# Mutational analysis of a nanobody designed against a UPF0033 domain protein

The binding site on the UPF0033 domain-containing protein from Euryarchaeota sets nonpolar side chains directly beside charged and polar ones on a mostly helical surface. A binder must cover the nonpolar patch while leaving its polar neighbours either solvated or paired. The binder here is a nanobody (VHH) of 112 residues. All structures and effects on binding are computed from models of the complex, not measured.

Target sequence: MELKLKQIEDGVFELDVRGNACPFPQIYTELALKKIGDARLEIITDNPPSARDLPIVLKKRGYQVESEKEGDHWRIKIWK

Starting nanobody: EVQLVESGGGLVQAGGSLRLSCVASGIGANTDFMAWYRQPPGNERDWVATITLSRIYYADSVKGRFTVSRDNAKNTLYLQMNSLEPEDTATYYCWDIEEEIWGQGTLVTVSS

Numbering is sequential along each chain and follows no antibody scheme. In the starting model, binder CDR1 residue F33 lies against target E30, L31 and K34, while binder D32 and CDR3 residue E98 form salt bridges with that lysine. Binder framework residue W47 covers target P23 and F24. In CDR2, binder T50, T52 and Y57 gather around target I27, and binder T52, L53 and S54 hydrogen-bond to target E30. Each variant is built from and compared with the reference, the best design so far.

(1) N30->Q + D32->N + F33->L + L53->D sharply decreases predicted affinity. The variant cannot be placed reliably, so only the old contacts guide interpretation. The mutations remove the charge paired with target K34, shrink the side chain covering target L31, and put a carboxylate where the binder backbone bonds to target E30. Any of these could contribute, and the starting design remains the reference.

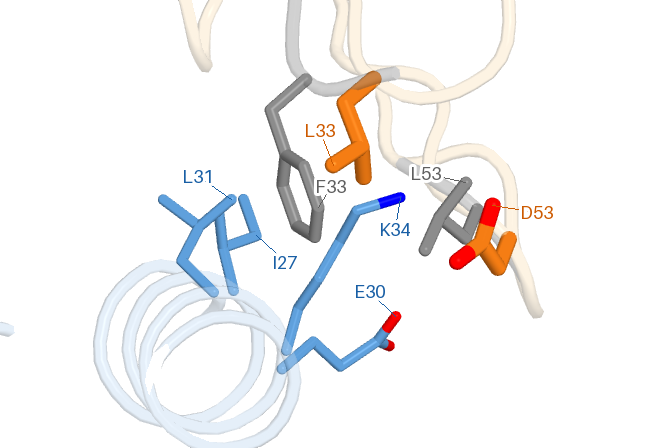
Binder F33->L and L53->D with target I27, E30, L31 and K34, showing old side chains in gray, new ones in orange and target residues in blue. Only one of the repeated predictions is pictured each time, with dashes for its possible hydrogen bonds; the text follows the consensus of the predictions, so the two can differ.

(2) R55->N + Y57->R + I97->V + E100->T is expected to reduce affinity greatly. Arginine at binder position 57 still meets target P23 and hydrogen-bonds to Q26, but lacks the tyrosine's packing against Q26 and I27. Binder W47 also loses target F24. Although binder V97 gains contact with target I27 and Y28, this may not offset the poorer coverage elsewhere.

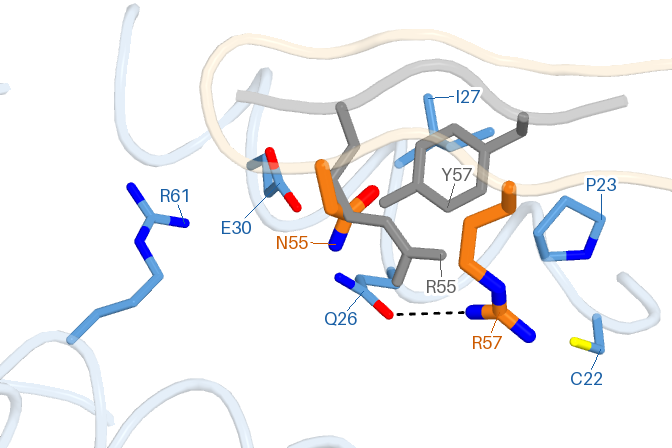
Binder Y57->R and R55->N with target P23, Q26, I27, E30 and R61.

(3) With R55->S + W95->F, predicted affinity increases, and the variant becomes the reference. Binder R55 only grazes target Q26, whereas serine hydrogen-bonds to target R61. Binder Y57 gains a bond to target E30 as the CDR2 backbone bonds to that residue disappear, and position 95 loses a marginal contact with target M1. A small neutral hydroxyl plausibly suits the neighbourhood of R61 better than another positive charge, but neither mutation is isolated.

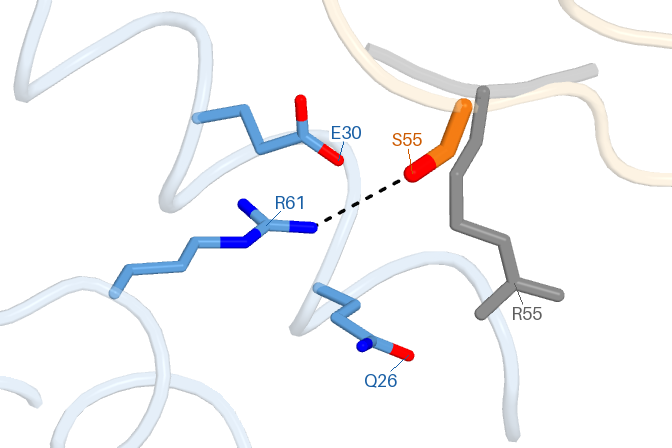
Binder R55->S with target Q26, E30 and R61.

(4) S55->A + Y57->S produces a large decrease in predicted affinity. Alanine cannot keep the hydrogen bond from binder position 55 to target R61. Serine at 57 reaches only target P23, giving up Q26, I27 and E30. The weakened CDR2 contacts probably outweigh new ones from CDR3 to target I27 and M1.

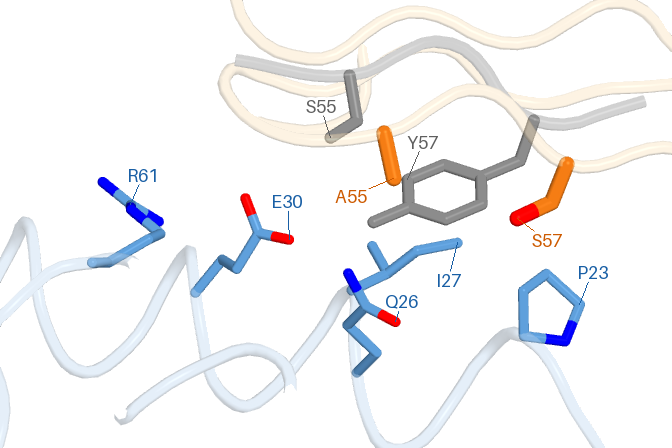
Binder Y57->S and S55->A with target P23, Q26, I27, E30 and R61.

(5) Y57->F is expected to enhance affinity and is carried forward. The binder's ring still covers target P23, Q26 and I27, but no longer has a hydroxyl to bond with E30. Binder S55 now hydrogen-bonds to target Q26 and E30, while the S54 side chain loses its bonds to target E30 and R61. This single mutation shows that the hydroxyl is dispensable in the model. Its removal may let S55 serve the nearby polar groups more favorably.

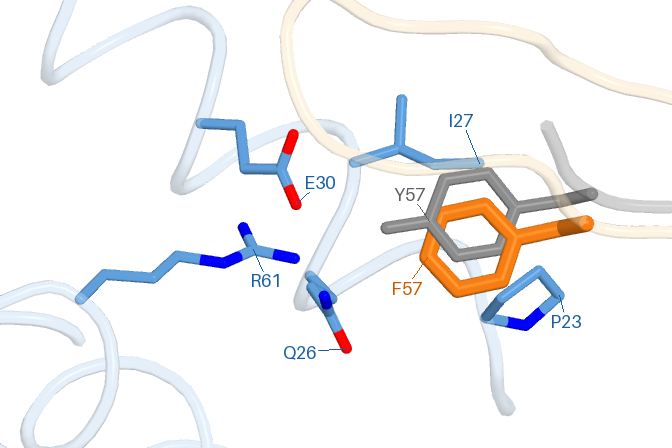
Binder Y57->F with target P23, Q26, I27, E30 and R61.

(6) For S54->E + F95->W + I97->L + E100->R, predicted affinity increases, and all four mutations enter the reference. Binder E54 forms a salt bridge with target R61, although it also approaches the negative charge of target E30. Binder R100 rests against target E2, replacing the glutamate's hydrogen bonds to the target's N-terminal backbone. Binder W95 and L97 make only glancing contacts. Better charge matching is a possible explanation, but no single mutation can be credited.

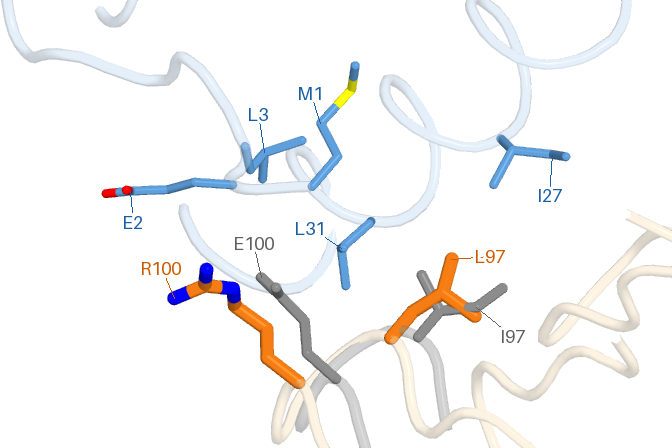
Binder E100->R and I97->L with target M1, E2, L3, I27 and L31.

(7) T50->Y + T52->R + E98->M + R100->L decreases predicted affinity steeply. No dependable binding geometry emerges. In the reference, binder T50 touches target I27, T52 hydrogen-bonds to target E30, and E98 pairs with target K34. Bulky replacements for the threonines may crowd the interface, and methionine cannot maintain the salt bridge.

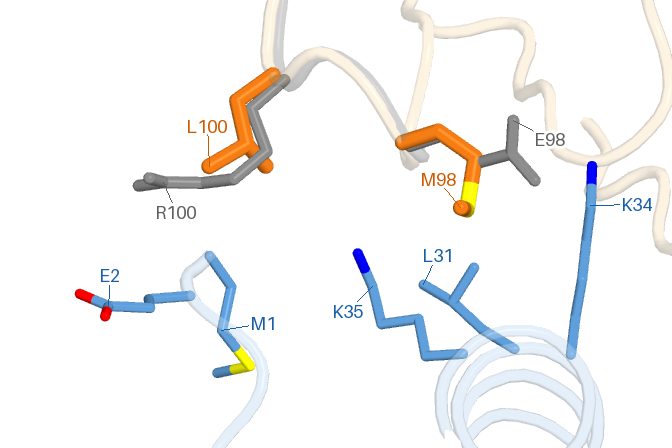
Binder E98->M and R100->L, laid onto the earlier design's pose, with target M1, E2, L31, K34 and K35.

(8) F57->V + R100->T is expected to reduce affinity. Valine at binder position 57 keeps target P23 and I27 but falls short of Q26. Threonine at 100 trades contact with target E2 for a faint one with M1. Both side chains are shorter, and either loss of coverage could be responsible.

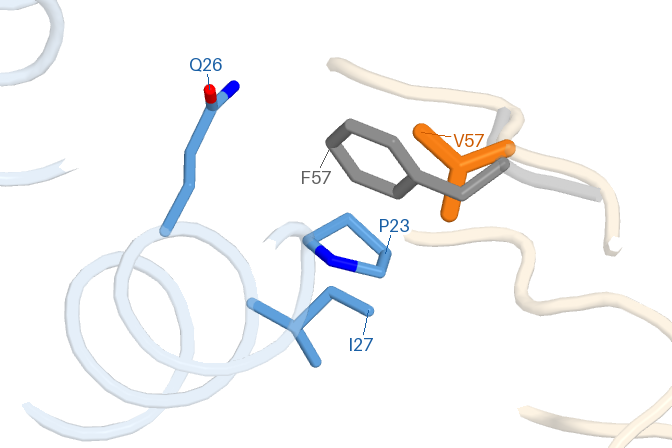
Binder F57->V with target P23, Q26 and I27.

(9) N30->S leaves predicted affinity essentially unchanged and is not adopted. The binder's asparagine only brushes target K34, and serine makes no persistent contact. This CDR1 position appears to lie at the rim, where exchanging small polar residues matters little.

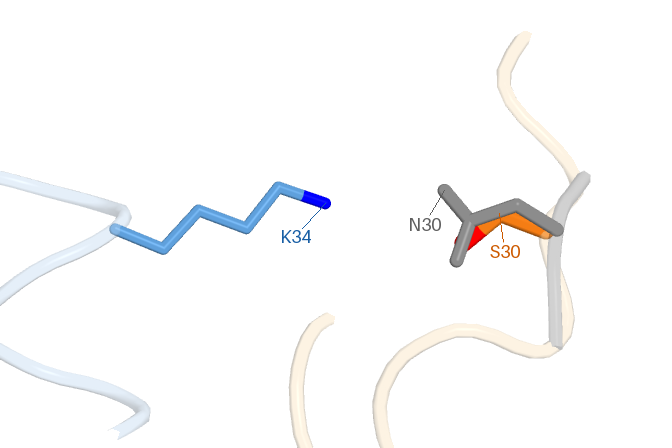
Binder N30->S with target K34.

(10) With F33->Y + T52->I + S55->T + F57->H, predicted affinity decreases greatly. The modelled complex is too uncertain to assign new contacts. Isoleucine removes the binder hydroxyl that bonds to target E30, while tyrosine and histidine add polarity where phenylalanines cover target L31 and I27. Threonine also adds a methyl group at the hydrogen-bonding position 55. The individual costs cannot be separated.

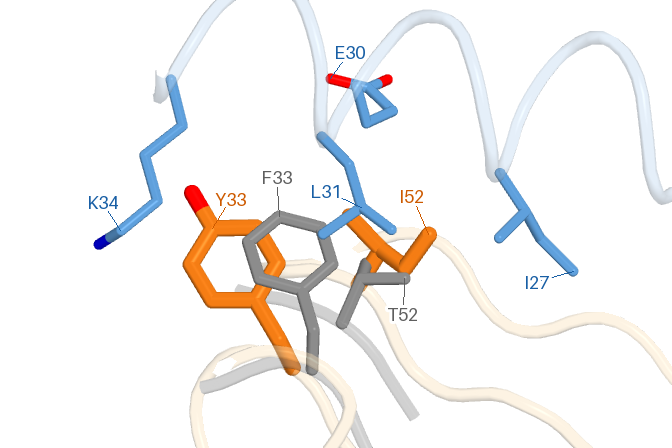
Binder F33->Y and T52->I with target I27, E30, L31 and K34.

(11) E54->S + S55->G + F57->Y + R100->E decreases predicted affinity. Glycine eliminates the bonds from binder position 55 to target Q26, E30 and R61, although binder S54 and Y57 between them take up the same partners. Binder E100 bonds to the backbone of target L3 but brings a like charge close to target E2. That repulsion, the missing serine at 55 and the restored tyrosine may all contribute.

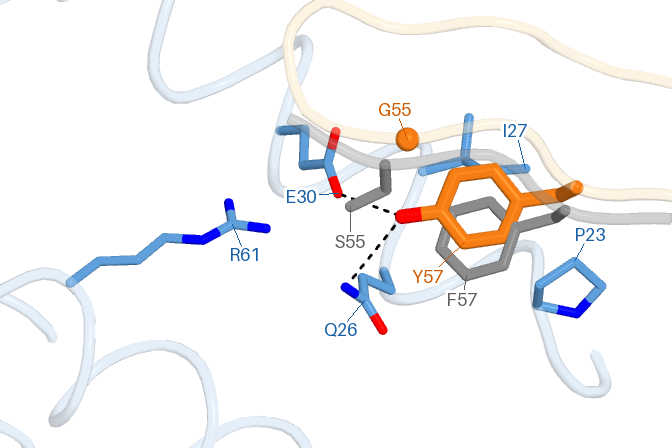
Binder F57->Y and S55->G with target P23, Q26, I27, E30 and R61.

(12) E54->W + S55->Q + F57->W + W95->Y is expected to reduce affinity. Binder W54 spreads across target E30, L33, V57, L58, R61 and Y63, and binder W57 retains the phenylalanine's partners. However, the salt bridge to target R61 is gone, and binder Q55 hydrogen-bonds only to target Q26. The broader contact surface does not explain the result, which may reflect disrupted polar contacts or a poor fit of the larger residues.

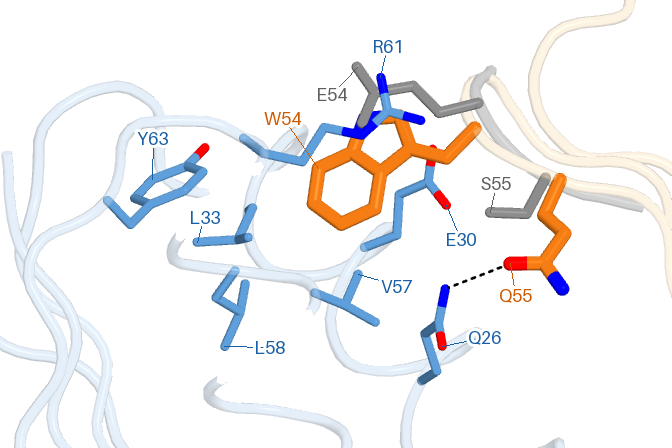
Binder E54->W and S55->Q with target Q26, E30, L33, V57, L58, R61 and Y63.

(13) After E54->S, predicted affinity stays about level, and the reference keeps E54. The binder's serine only skims target E30 and R61, removing both the attraction to R61 and the repulsion from E30. These effects may cancel, and a closer contact between binder W95 and target M1 may also compensate. The gain in variant 6 therefore seems not to depend on the glutamate.

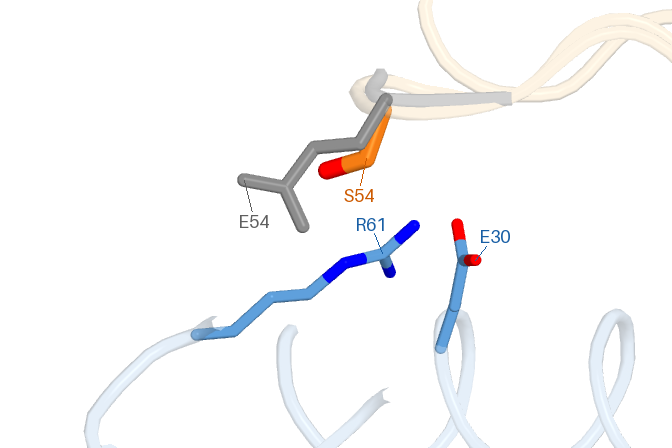
Binder E54->S with target E30 and R61.

(14) T52->S + S55->G brings a decrease in predicted affinity. Serine at binder position 52 preserves the hydrogen bond to target E30, but glycine forfeits those from position 55 to target Q26, E30 and R61. Binder E54 also exchanges its salt bridge for contacts with target E30. As in variant 11, loss of S55 is a plausible cause, although the missing threonine methyl could matter too.

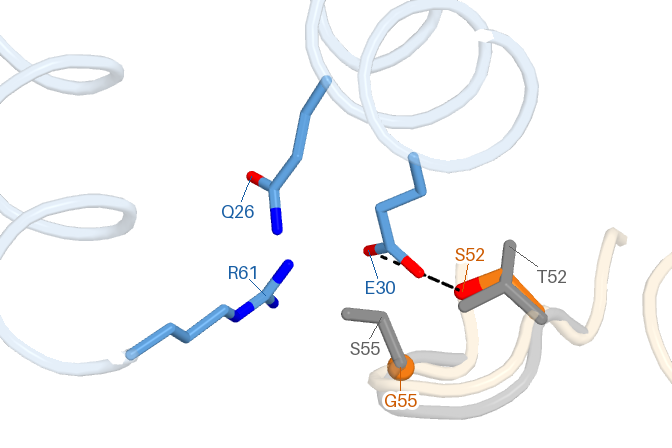
Binder S55->G and T52->S with target Q26, E30 and R61.

(15) For N30->Y + F57->M, predicted affinity decreases. Binder Y30 has no stable contact with the target, while M57 keeps target P23 and I27 but loses Q26, as valine does in variant 8. This suggests that hydrophobicity alone is insufficient at 57 and that a flat ring spans the patch better, though neither replacement is tested alone.

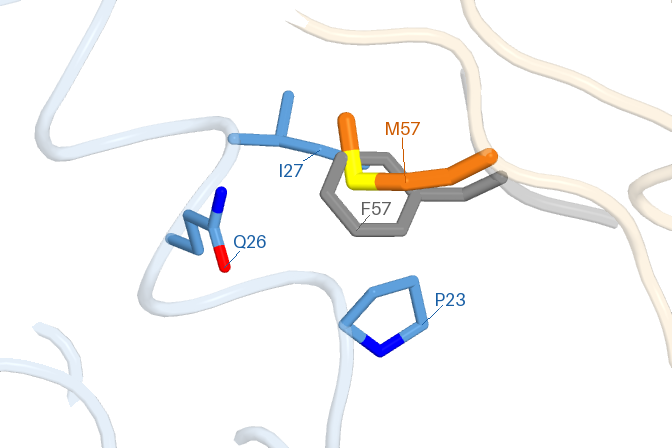
Binder F57->M with target P23, Q26 and I27.

(16) F33->D + L53->A is expected to reduce affinity. Binder D33 gains a salt bridge to target K34 and still touches L31, but loses the ring's packing against E30 and K34. Binder A53 gives up only a marginal contact. Because binder D32 and E98 already pair with that lysine, another carboxylate probably adds less than the aromatic surface it replaces.

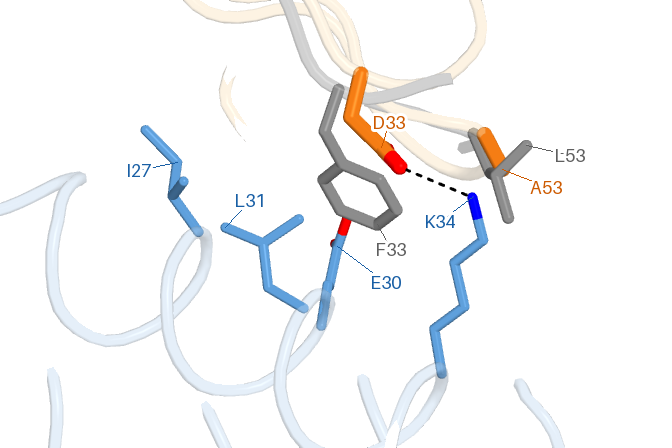
Binder F33->D and L53->A with target I27, E30, L31 and K34.

The best design overall is variant 6, which has a confidently modelled interface and much higher predicted affinity than the start. It carries S54->E + R55->S + Y57->F + I97->L + E100->R, with position 95 returned to tryptophan.

Final nanobody: EVQLVESGGGLVQAGGSLRLSCVASGIGANTDFMAWYRQPPGNERDWVATITLESIFYADSVKGRFTVSRDNAKNTLYLQMNSLEPEDTATYYCWDLEERIWGQGTLVTVSS

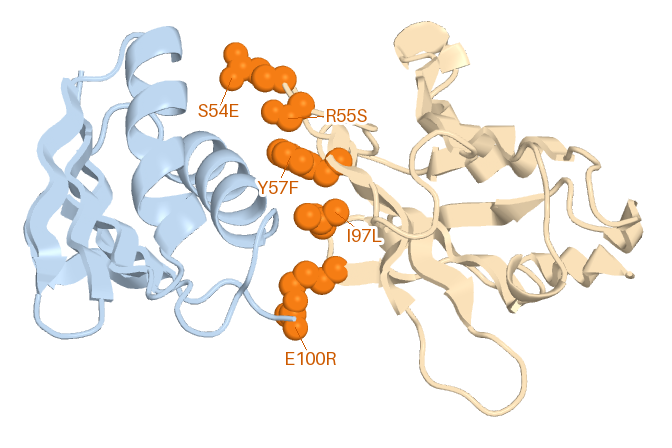
The final complex, with the target in pale blue, the binder in pale orange and side chains that differ from the start as orange spheres.

The predictions favor aromatic cover for the target's nonpolar patches, with small hydroxyl residues serving the adjacent polar groups. Binder position 57 prefers phenylalanine over target P23, Q26 and I27, and its advantage over tyrosine is the only gain traced to a single mutation. Combined mutations support binder F33 over target L31, S55 among target Q26, E30 and R61, and T52 beside target E30. Binder D32 and E98 pair with target K34, while W47 and T50 complete the nonpolar contact, although none is tested individually. Binder positions 30 and 54 tolerate serine, and arginine at 100 is a reasonable but unproven match for target E2.

The models disfavor variants that remove the ring at binder position 33 or 57, replace S55, put bulky residues at 50 and 52, or neutralize the partners of target K34. An extra salt bridge or a larger contact surface is not in itself enough to increase predicted affinity.